Biochemist: The target is a bacterial DUF721 domain-containing protein: MSSDKNINPLNQLVEQFAASRGLTELYILGEIQYYWEDLLGKAFAKQVQAIRLKDKKLYLTTQSASHRMELEIRKNEIKDLINAKIGKGIVVSEVVIR

The starting minibinder is: DDFARLIRRLVRRGKETIEDMHDTAYDAAKKSGNPEEIEEVELKALIDLIKYQRRFIRFIRRLIRRHRRRRRRRRRRRRR

Predicted complex (target, then binder):
Amino acid sequence: MSSDKNINPLNQLVEQFAASRGLTELYILGEIQYYWEDLLGKAFAKQVQAIRLKDKKLYLTTQSASHRMELEIRKNEIKDLINAKIGKGIVVSEVVIR
Amino acid sequence: DDFARLIRRLVRRGKETIEDMHDTAYDAAKKSGNPEEIEEVELKALIDLIKYQRRFIRFIRRLIRRHRRRRRRRRRRRRR
Repeated sequence: MSSDKNINPLNQLVEQFAASRGLTELYILGEIQYYWEDLLGKAFAKQVQAIRLKDKKLYLTTQSASHRMELEIRKNEIKDLINAKIGKGIVVSEVVIR
Repeated sequence: DDFARLIRRLVRRGKETIEDMHDTAYDAAKKSGNPEEIEEVELKALIDLIKYQRRFIRFIRRLIRRHRRRRRRRRRRRRR
């Protein structure tokens, strides 16, 4: 029980370093990319790239017209999956497909 | 008590490793001079730090679970 308290500050260490450098959005994008396969499944995640997060807008790209159409259909689902996985409230308010 | 001291030492070492990795990556990003390349290097470094942090925390949690199982076994034997 007391040993669990030693882990909690470590969970935030990378985030705290990023915030001190003004890199909070970049850190959140890094977390999204780290979890990308878990969120979307291996096959779909391979074809779709999370390339930028700015002002809570997550920018996605794909080279495939069929995956682009699927992204348009799943935009709100993907947003909800990301926010639930990150667990820090609303980190993405809109998905933008480029 | 000795176990708690071990865990605190391992957490401190993990923190120092993360700090060193971050400083190294940040220095490398600074040397590029190109803002777009700096951002790409910083993102890659942050992802690597996230991976290290997750792996290290899993290792620490495993040690704690193993320690708790050993303590349960010793308490059950002594109750007899």

Structural biologist: Every structure and binding effect here is predicted by computation, not measured in a laboratory.

Biochemist: Which is predicted to bind more tightly, the starting binder or a variant with phenylalanine in place of Glu19 and tyrosine in place of Ile64?

Structural biologist: The starting binder, by a wide predicted margin. Glu19 rests against target Phe17, and Ile64 against target Ser3 and Ile7. The rings may be too bulky, but the variant cannot be placed reliably.

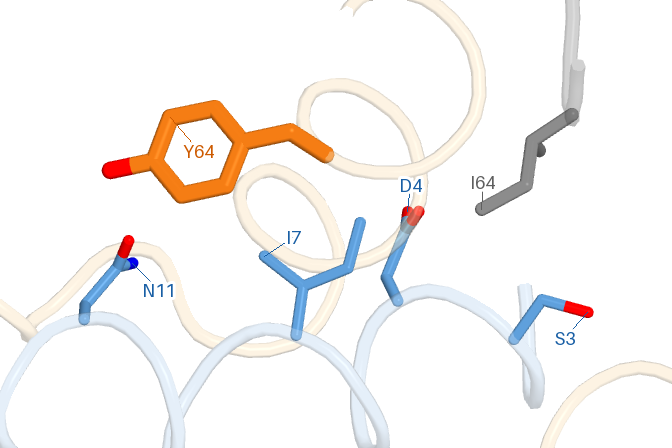
Tyrosine (orange) in place of Ile64 (gray), overlaid on the earlier pose near target Ser3 and Ile7 (blue). Throughout, dashed lines are the polar contacts of just the one model drawn; the text counts only contacts that most of the models share.

Biochemist: Would leucine in place of both Tyr26 and Ile50, with threonine in place of Ile64, be expected to give a better binder?

Structural biologist: No, a far worse one is predicted, with no dependable pose. Ile50 nestles among target Tyr27, Gly30, Glu31 and Tyr34, where shape may matter, but the other replacements also alter contact residues.

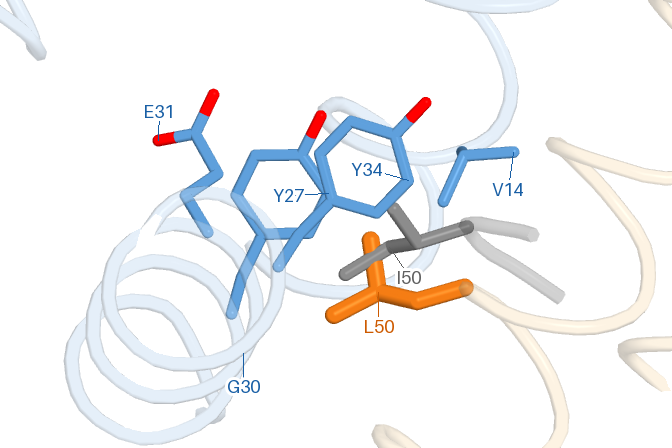
Leucine in place of Ile50, beside target Tyr27, Gly30, Glu31 and Tyr34.

Biochemist: Say we put lysine in place of Gln53 and histidine in place of Arg54. Gain, loss or no change?

Structural biologist: A predicted gain, making this the working design. Gln53 hydrogen-bonds to the target backbone; Lys53 instead bonds to target Asn11 and Tyr27 and takes over Arg54's salt bridge to target Glu31. His54 hydrogen-bonds to that glutamate too. The pair plausibly complements the acid better, though neither earns sole credit.

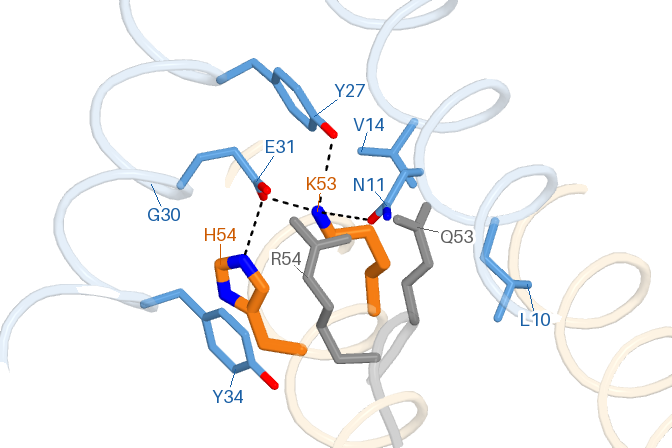
Lysine and histidine in place of Gln53 and Arg54, with target Asn11, Tyr27 and Glu31.

Biochemist: How do you rate tyrosine in place of Leu43, phenylalanine in place of Lys53 and glutamine in place of His54?

Structural biologist: The variant probably underperforms badly, and no credible complex emerges. Phenylalanine cannot reproduce Lys53's polar bonds, which may be part of the trouble.

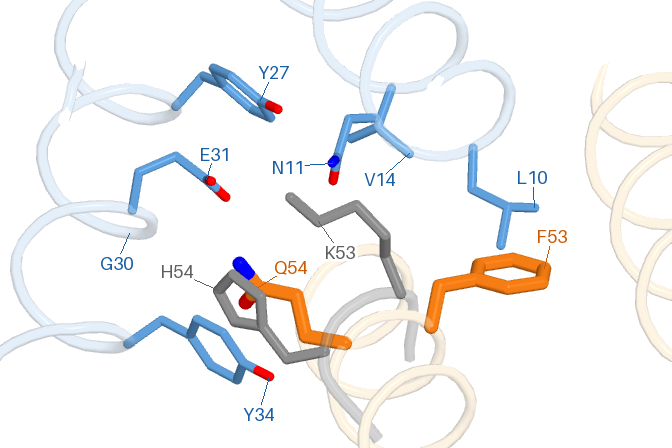
Phenylalanine and glutamine in place of Lys53 and His54, overlaid on the earlier pose near target Tyr27 and Glu31.

Biochemist: True or false: lysine in place of His54, alone, strengthens predicted binding.

Structural biologist: False; predicted binding is much weaker, and the pose uncertain. His54 lies against target Gly30 and Tyr34 while bonding to Glu31. Its compact polar ring seemingly offers a fit that positive charge alone cannot supply.

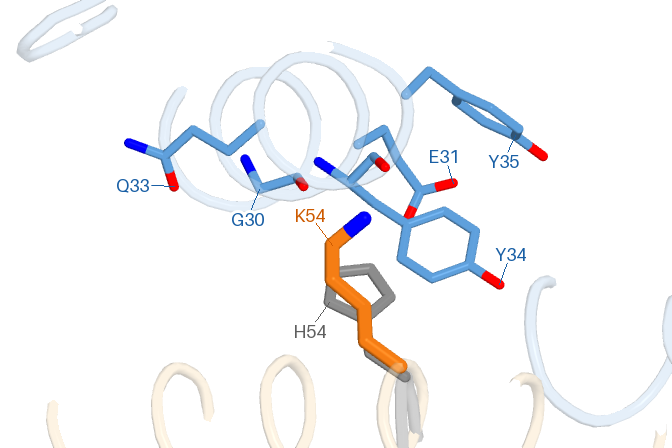
Lysine in place of His54, overlaid on the earlier pose near target Glu31 and Tyr34.

Biochemist: Are leucine in place of His22, phenylalanine in place of Leu46 and valine in place of Ile50 tolerated?

Structural biologist: No, modelled affinity drops. His22's hydrogen bond to target Arg21 disappears, and Lys53 loses packing against target Leu10 and Asn11. Yet all three new side chains meet the target, so the culprit is unclear.

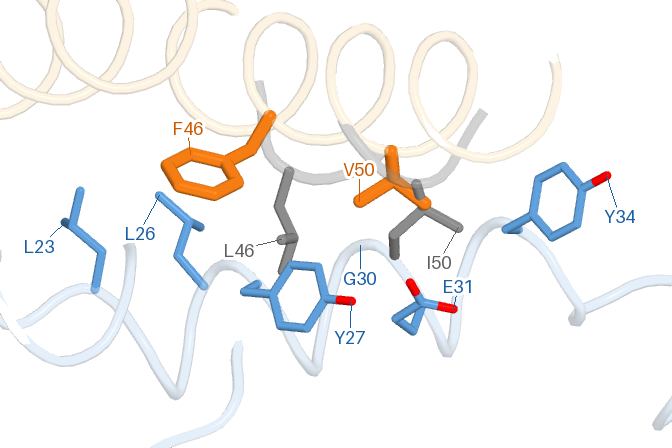
Phenylalanine and valine in place of Leu46 and Ile50, near target Leu26 and Tyr27, with the old binder overlaid on the new pose.

Biochemist: Compare the working design with a variant carrying methionine in place of Asp1, tyrosine in place of His22 and leucine in place of His54. Which is expected to bind more tightly?

Structural biologist: The predictions strongly favor the working design; the variant finds no convincing pose. Asp1 has no steady contact, whereas both histidines form hydrogen bonds, and leucine cannot keep the one to target Glu31.

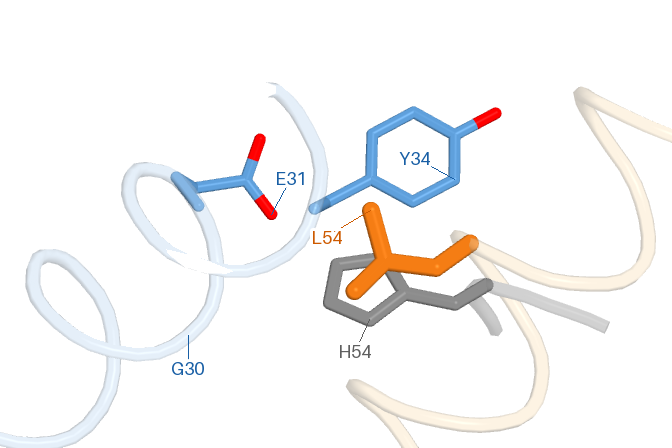
Leucine in place of His54, overlaid on the earlier pose near target Gly30, Glu31 and Tyr34.

Biochemist: If I order tryptophan in place of Leu46, aspartate in place of His54 and tryptophan in place of Arg71, is a better binder predicted?

Structural biologist: No, expect a much worse one. Without a trustworthy pose, I can only suggest that Asp54 repels target Glu31, or that Trp46 crowds leucine's spot by target Ala18, Leu23 and Leu26.

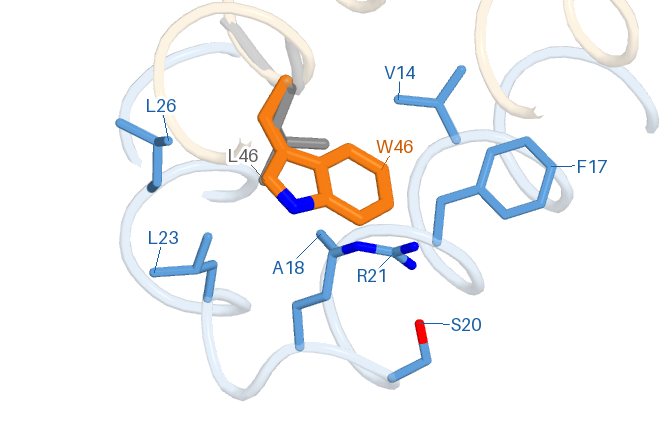
Tryptophan in place of Leu46, overlaid on the earlier pose near target Ala18, Leu23 and Leu26.

Biochemist: Suppose we engineer phenylalanine in place of Val11 and asparagine in place of Leu46. Gain, loss or neither?

Structural biologist: A large computed loss, with the placement unresolved. Asparagine brings a polar amide to that same greasy patch, while phenylalanine may not fit where Val11 meets target Asn6 and Leu10.

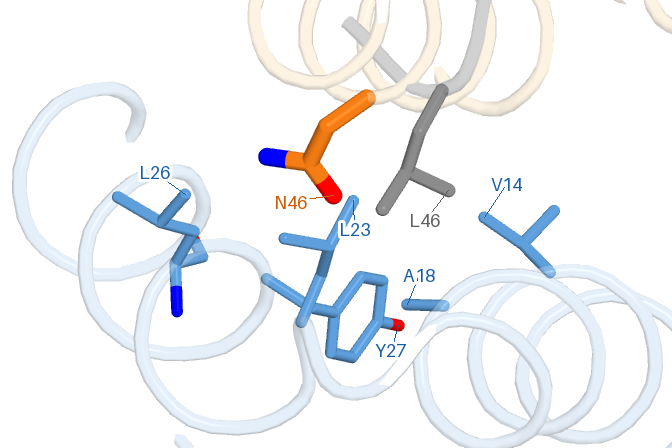
Asparagine in place of Leu46, beside target Ala18, Leu23 and Leu26.

Biochemist: Evaluate leucine in place of both His22 and Glu42, plus histidine in place of Ile47.

Structural biologist: It probably outperforms the working design, and replaces it. Glu42 only grazes target Arg21, whereas Leu42 covers target Leu23 and Leu26. Leu22 stays against target Phe17, and position 47 trades contact with target Leu26 for a hydrogen bond to Gln33. Both the hydrophobic coverage and that bond could contribute.

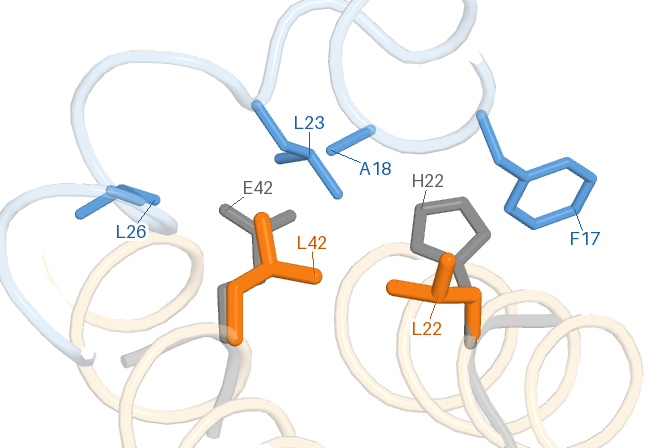
Leucines in place of His22 and Glu42, near target Phe17, Leu23 and Leu26, with the old binder overlaid on the new pose.

Biochemist: True or false: tryptophan in place of Tyr26 strengthens modelled binding.

Structural biologist: True, predicted binding improves, so it stays. Tyrosine merely brushes target Arg21; tryptophan lies against both Arg21 and Leu23. Its larger ring apparently spans the gap, outweighing binder Asp23's lost salt bridge to that arginine.

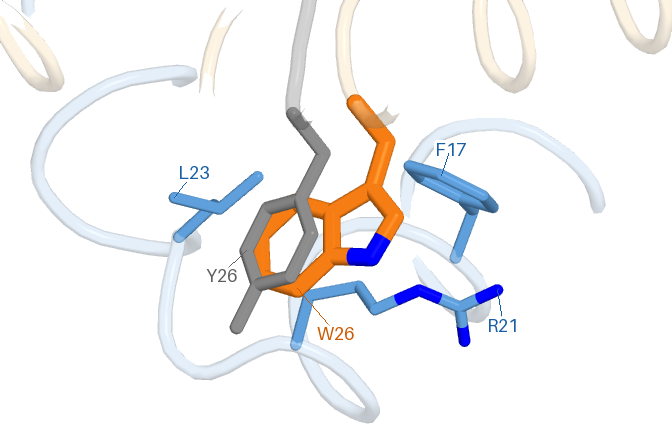
Tryptophan in place of Tyr26, beside target Phe17, Arg21 and Leu23.

Biochemist: Does the binder tolerate threonine in place of Ile18 and tyrosine in place of Arg58?

Structural biologist: No, computed affinity falls sharply. Thr18 still touches target Leu13 but offers less hydrophobic surface, and Tyr58 gives up arginine's hydrogen bond to target Tyr34. Either could matter.

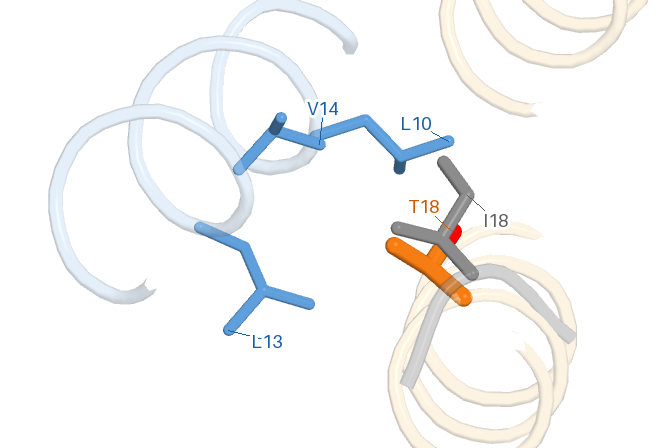
Threonine in place of Ile18, beside target Leu10, Leu13 and Val14.

Biochemist: Which has the higher predicted affinity, the working design or one with tyrosine in place of His47, isoleucine in place of Lys53 and glutamate in place of Arg58?

Structural biologist: The working design, by prediction. Tyr47 leans on target Gln33 and Tyr34, and Ile53 on target Leu10 and Val14, but all three positions lose their polar bonds, as does binder His54. The new packing seems insufficient compensation.

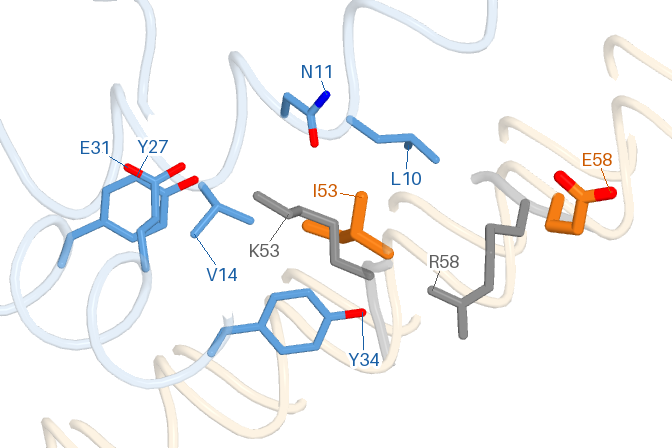
Isoleucine and glutamate in place of Lys53 and Arg58, with target Val14, Glu31 and Tyr34.

Biochemist: Would glutamine in place of Glu19, phenylalanine in place of Leu46 and glutamate in place of Arg68 be expected to make a better binder?

Structural biologist: Yes, a better one is predicted, and all three carry forward. Phe46 keeps leucine's contacts with target Leu26 and Tyr27 and adds Leu23. Position 19 still meets target Leu13, and position 68 has no steady partner. Fuller hydrophobic packing is plausible, though Phe46 also appears in an earlier losing combination.

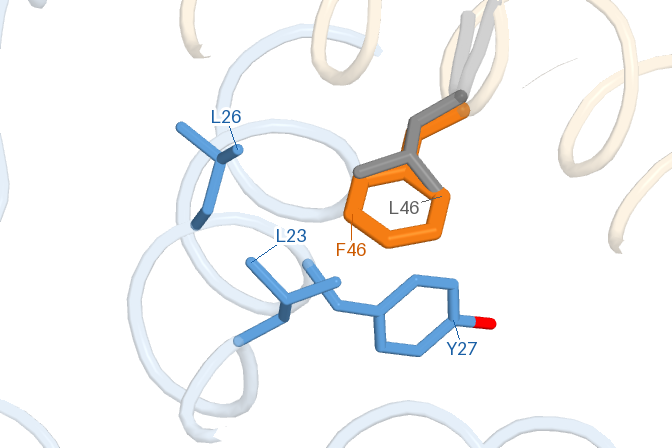
Phenylalanine in place of Leu46, beside target Leu23, Leu26 and Tyr27.

Biochemist: Say we put asparagine in place of Leu43. Gain, loss or no change?

Structural biologist: No real change in predicted binding, so Leu43 stays. Either side chain reaches target Leu26. His47's bond to target Gln33 vanishes, suggesting it is dispensable.

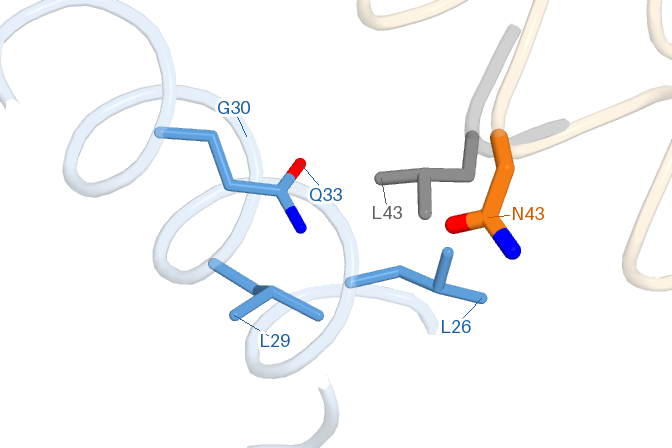
Asparagine in place of Leu43, near target Leu26 and Gln33.

Biochemist: Assess aspartate in place of Glu39, tryptophan in place of Phe56 and alanine in place of Arg58.

Structural biologist: It probably matches the working design, which is retained. Either acid only skims target Leu26, and Trp56 touches target Leu10 less than phenylalanine does. Arg58 now hardly reaches target Tyr34, so alanine presumably sacrifices little.

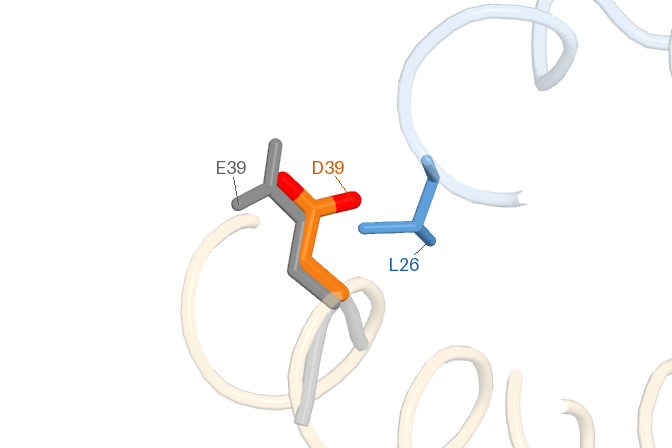
Aspartate in place of Glu39, near target Leu26.

Biochemist: True or false: predicted binding improves with tyrosine in place of Leu22, methionine in place of Leu43 and phenylalanine in place of His54.

Structural biologist: False; modelled binding is far weaker, without a reliable arrangement. Phenylalanine keeps a ring but cannot hydrogen-bond to target Glu31. The leucines' contacts with target Phe17 and Leu26 may suffer too.

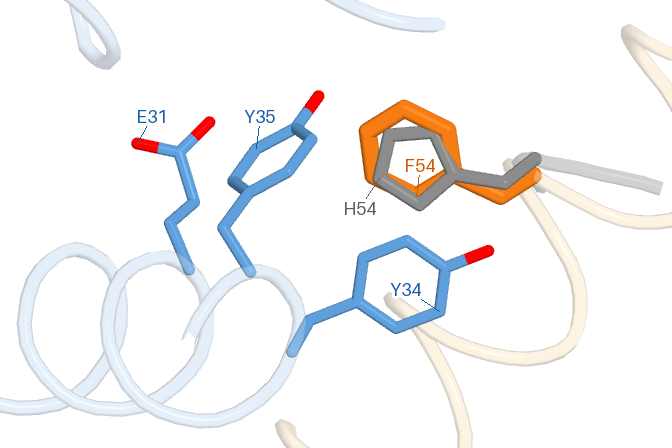
Phenylalanine in place of His54, beside target Glu31, Tyr34 and Tyr35.

Biochemist: Are leucine in place of Glu39, isoleucine in place of Leu49 and threonine in place of Arg61 tolerated?

Structural biologist: Yes, with expected affinity about unchanged, though they are not adopted. Ile49 preserves the contact with target Val14, while Glu39 and Arg61 have only glancing contacts to lose.

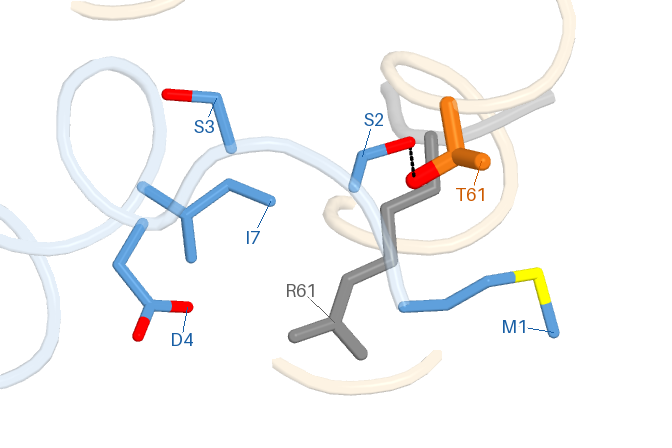
Threonine in place of Arg61, near target Ser3, Asp4 and Ile7.

Biochemist: Which design comes out best overall?

Structural biologist: The one carrying Gln19, Leu22, Trp26, Leu42, Phe46, His47, Lys53, His54 and Glu68, predicted to bind far better than the start: DDFARLIRRLVRRGKETIQDMLDTAWDAAKKSGNPEEIEEVLLKAFHDLIKYKHRFIRFIRRLIRRHERRRRRRRRRRRR

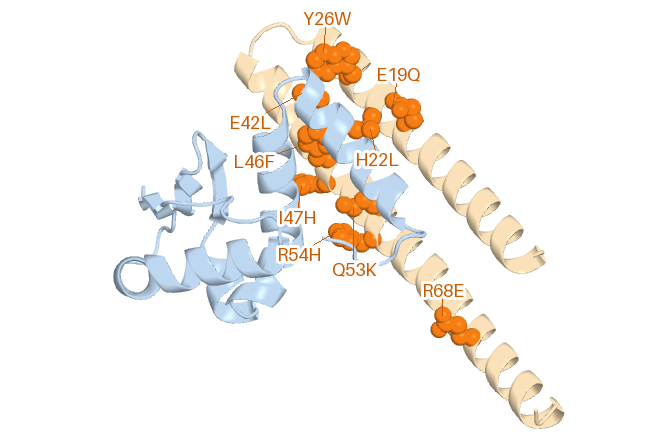
The final complex, with the target pale blue, the binder pale orange and the replaced side chains as orange spheres.

Biochemist: So what does this target want from a binder?

Structural biologist: The predictions favor two helices presenting a broad hydrophobic face beside a polar anchor. Binder Val11, Ile18 and Leu22 cover target Leu10, Leu13 and Phe17. Binder Trp26, Leu42 and Phe46 gather around target Leu23, with only tryptophan's benefit shown in isolation. Binder Ile50 sits over target Gly30, and both variants replacing it fare worse, albeit alongside other changes.

The anchor is binder Lys53 and His54, offering a salt bridge and a hydrogen bond to target Glu31. Every variant replacing His54 fares far worse. The predictions also argue, more tentatively, against hydrophobic residues at binder position 53 and small polar ones at 18 or 46, while positions 39, 43 and 61 appear to leave room for variation.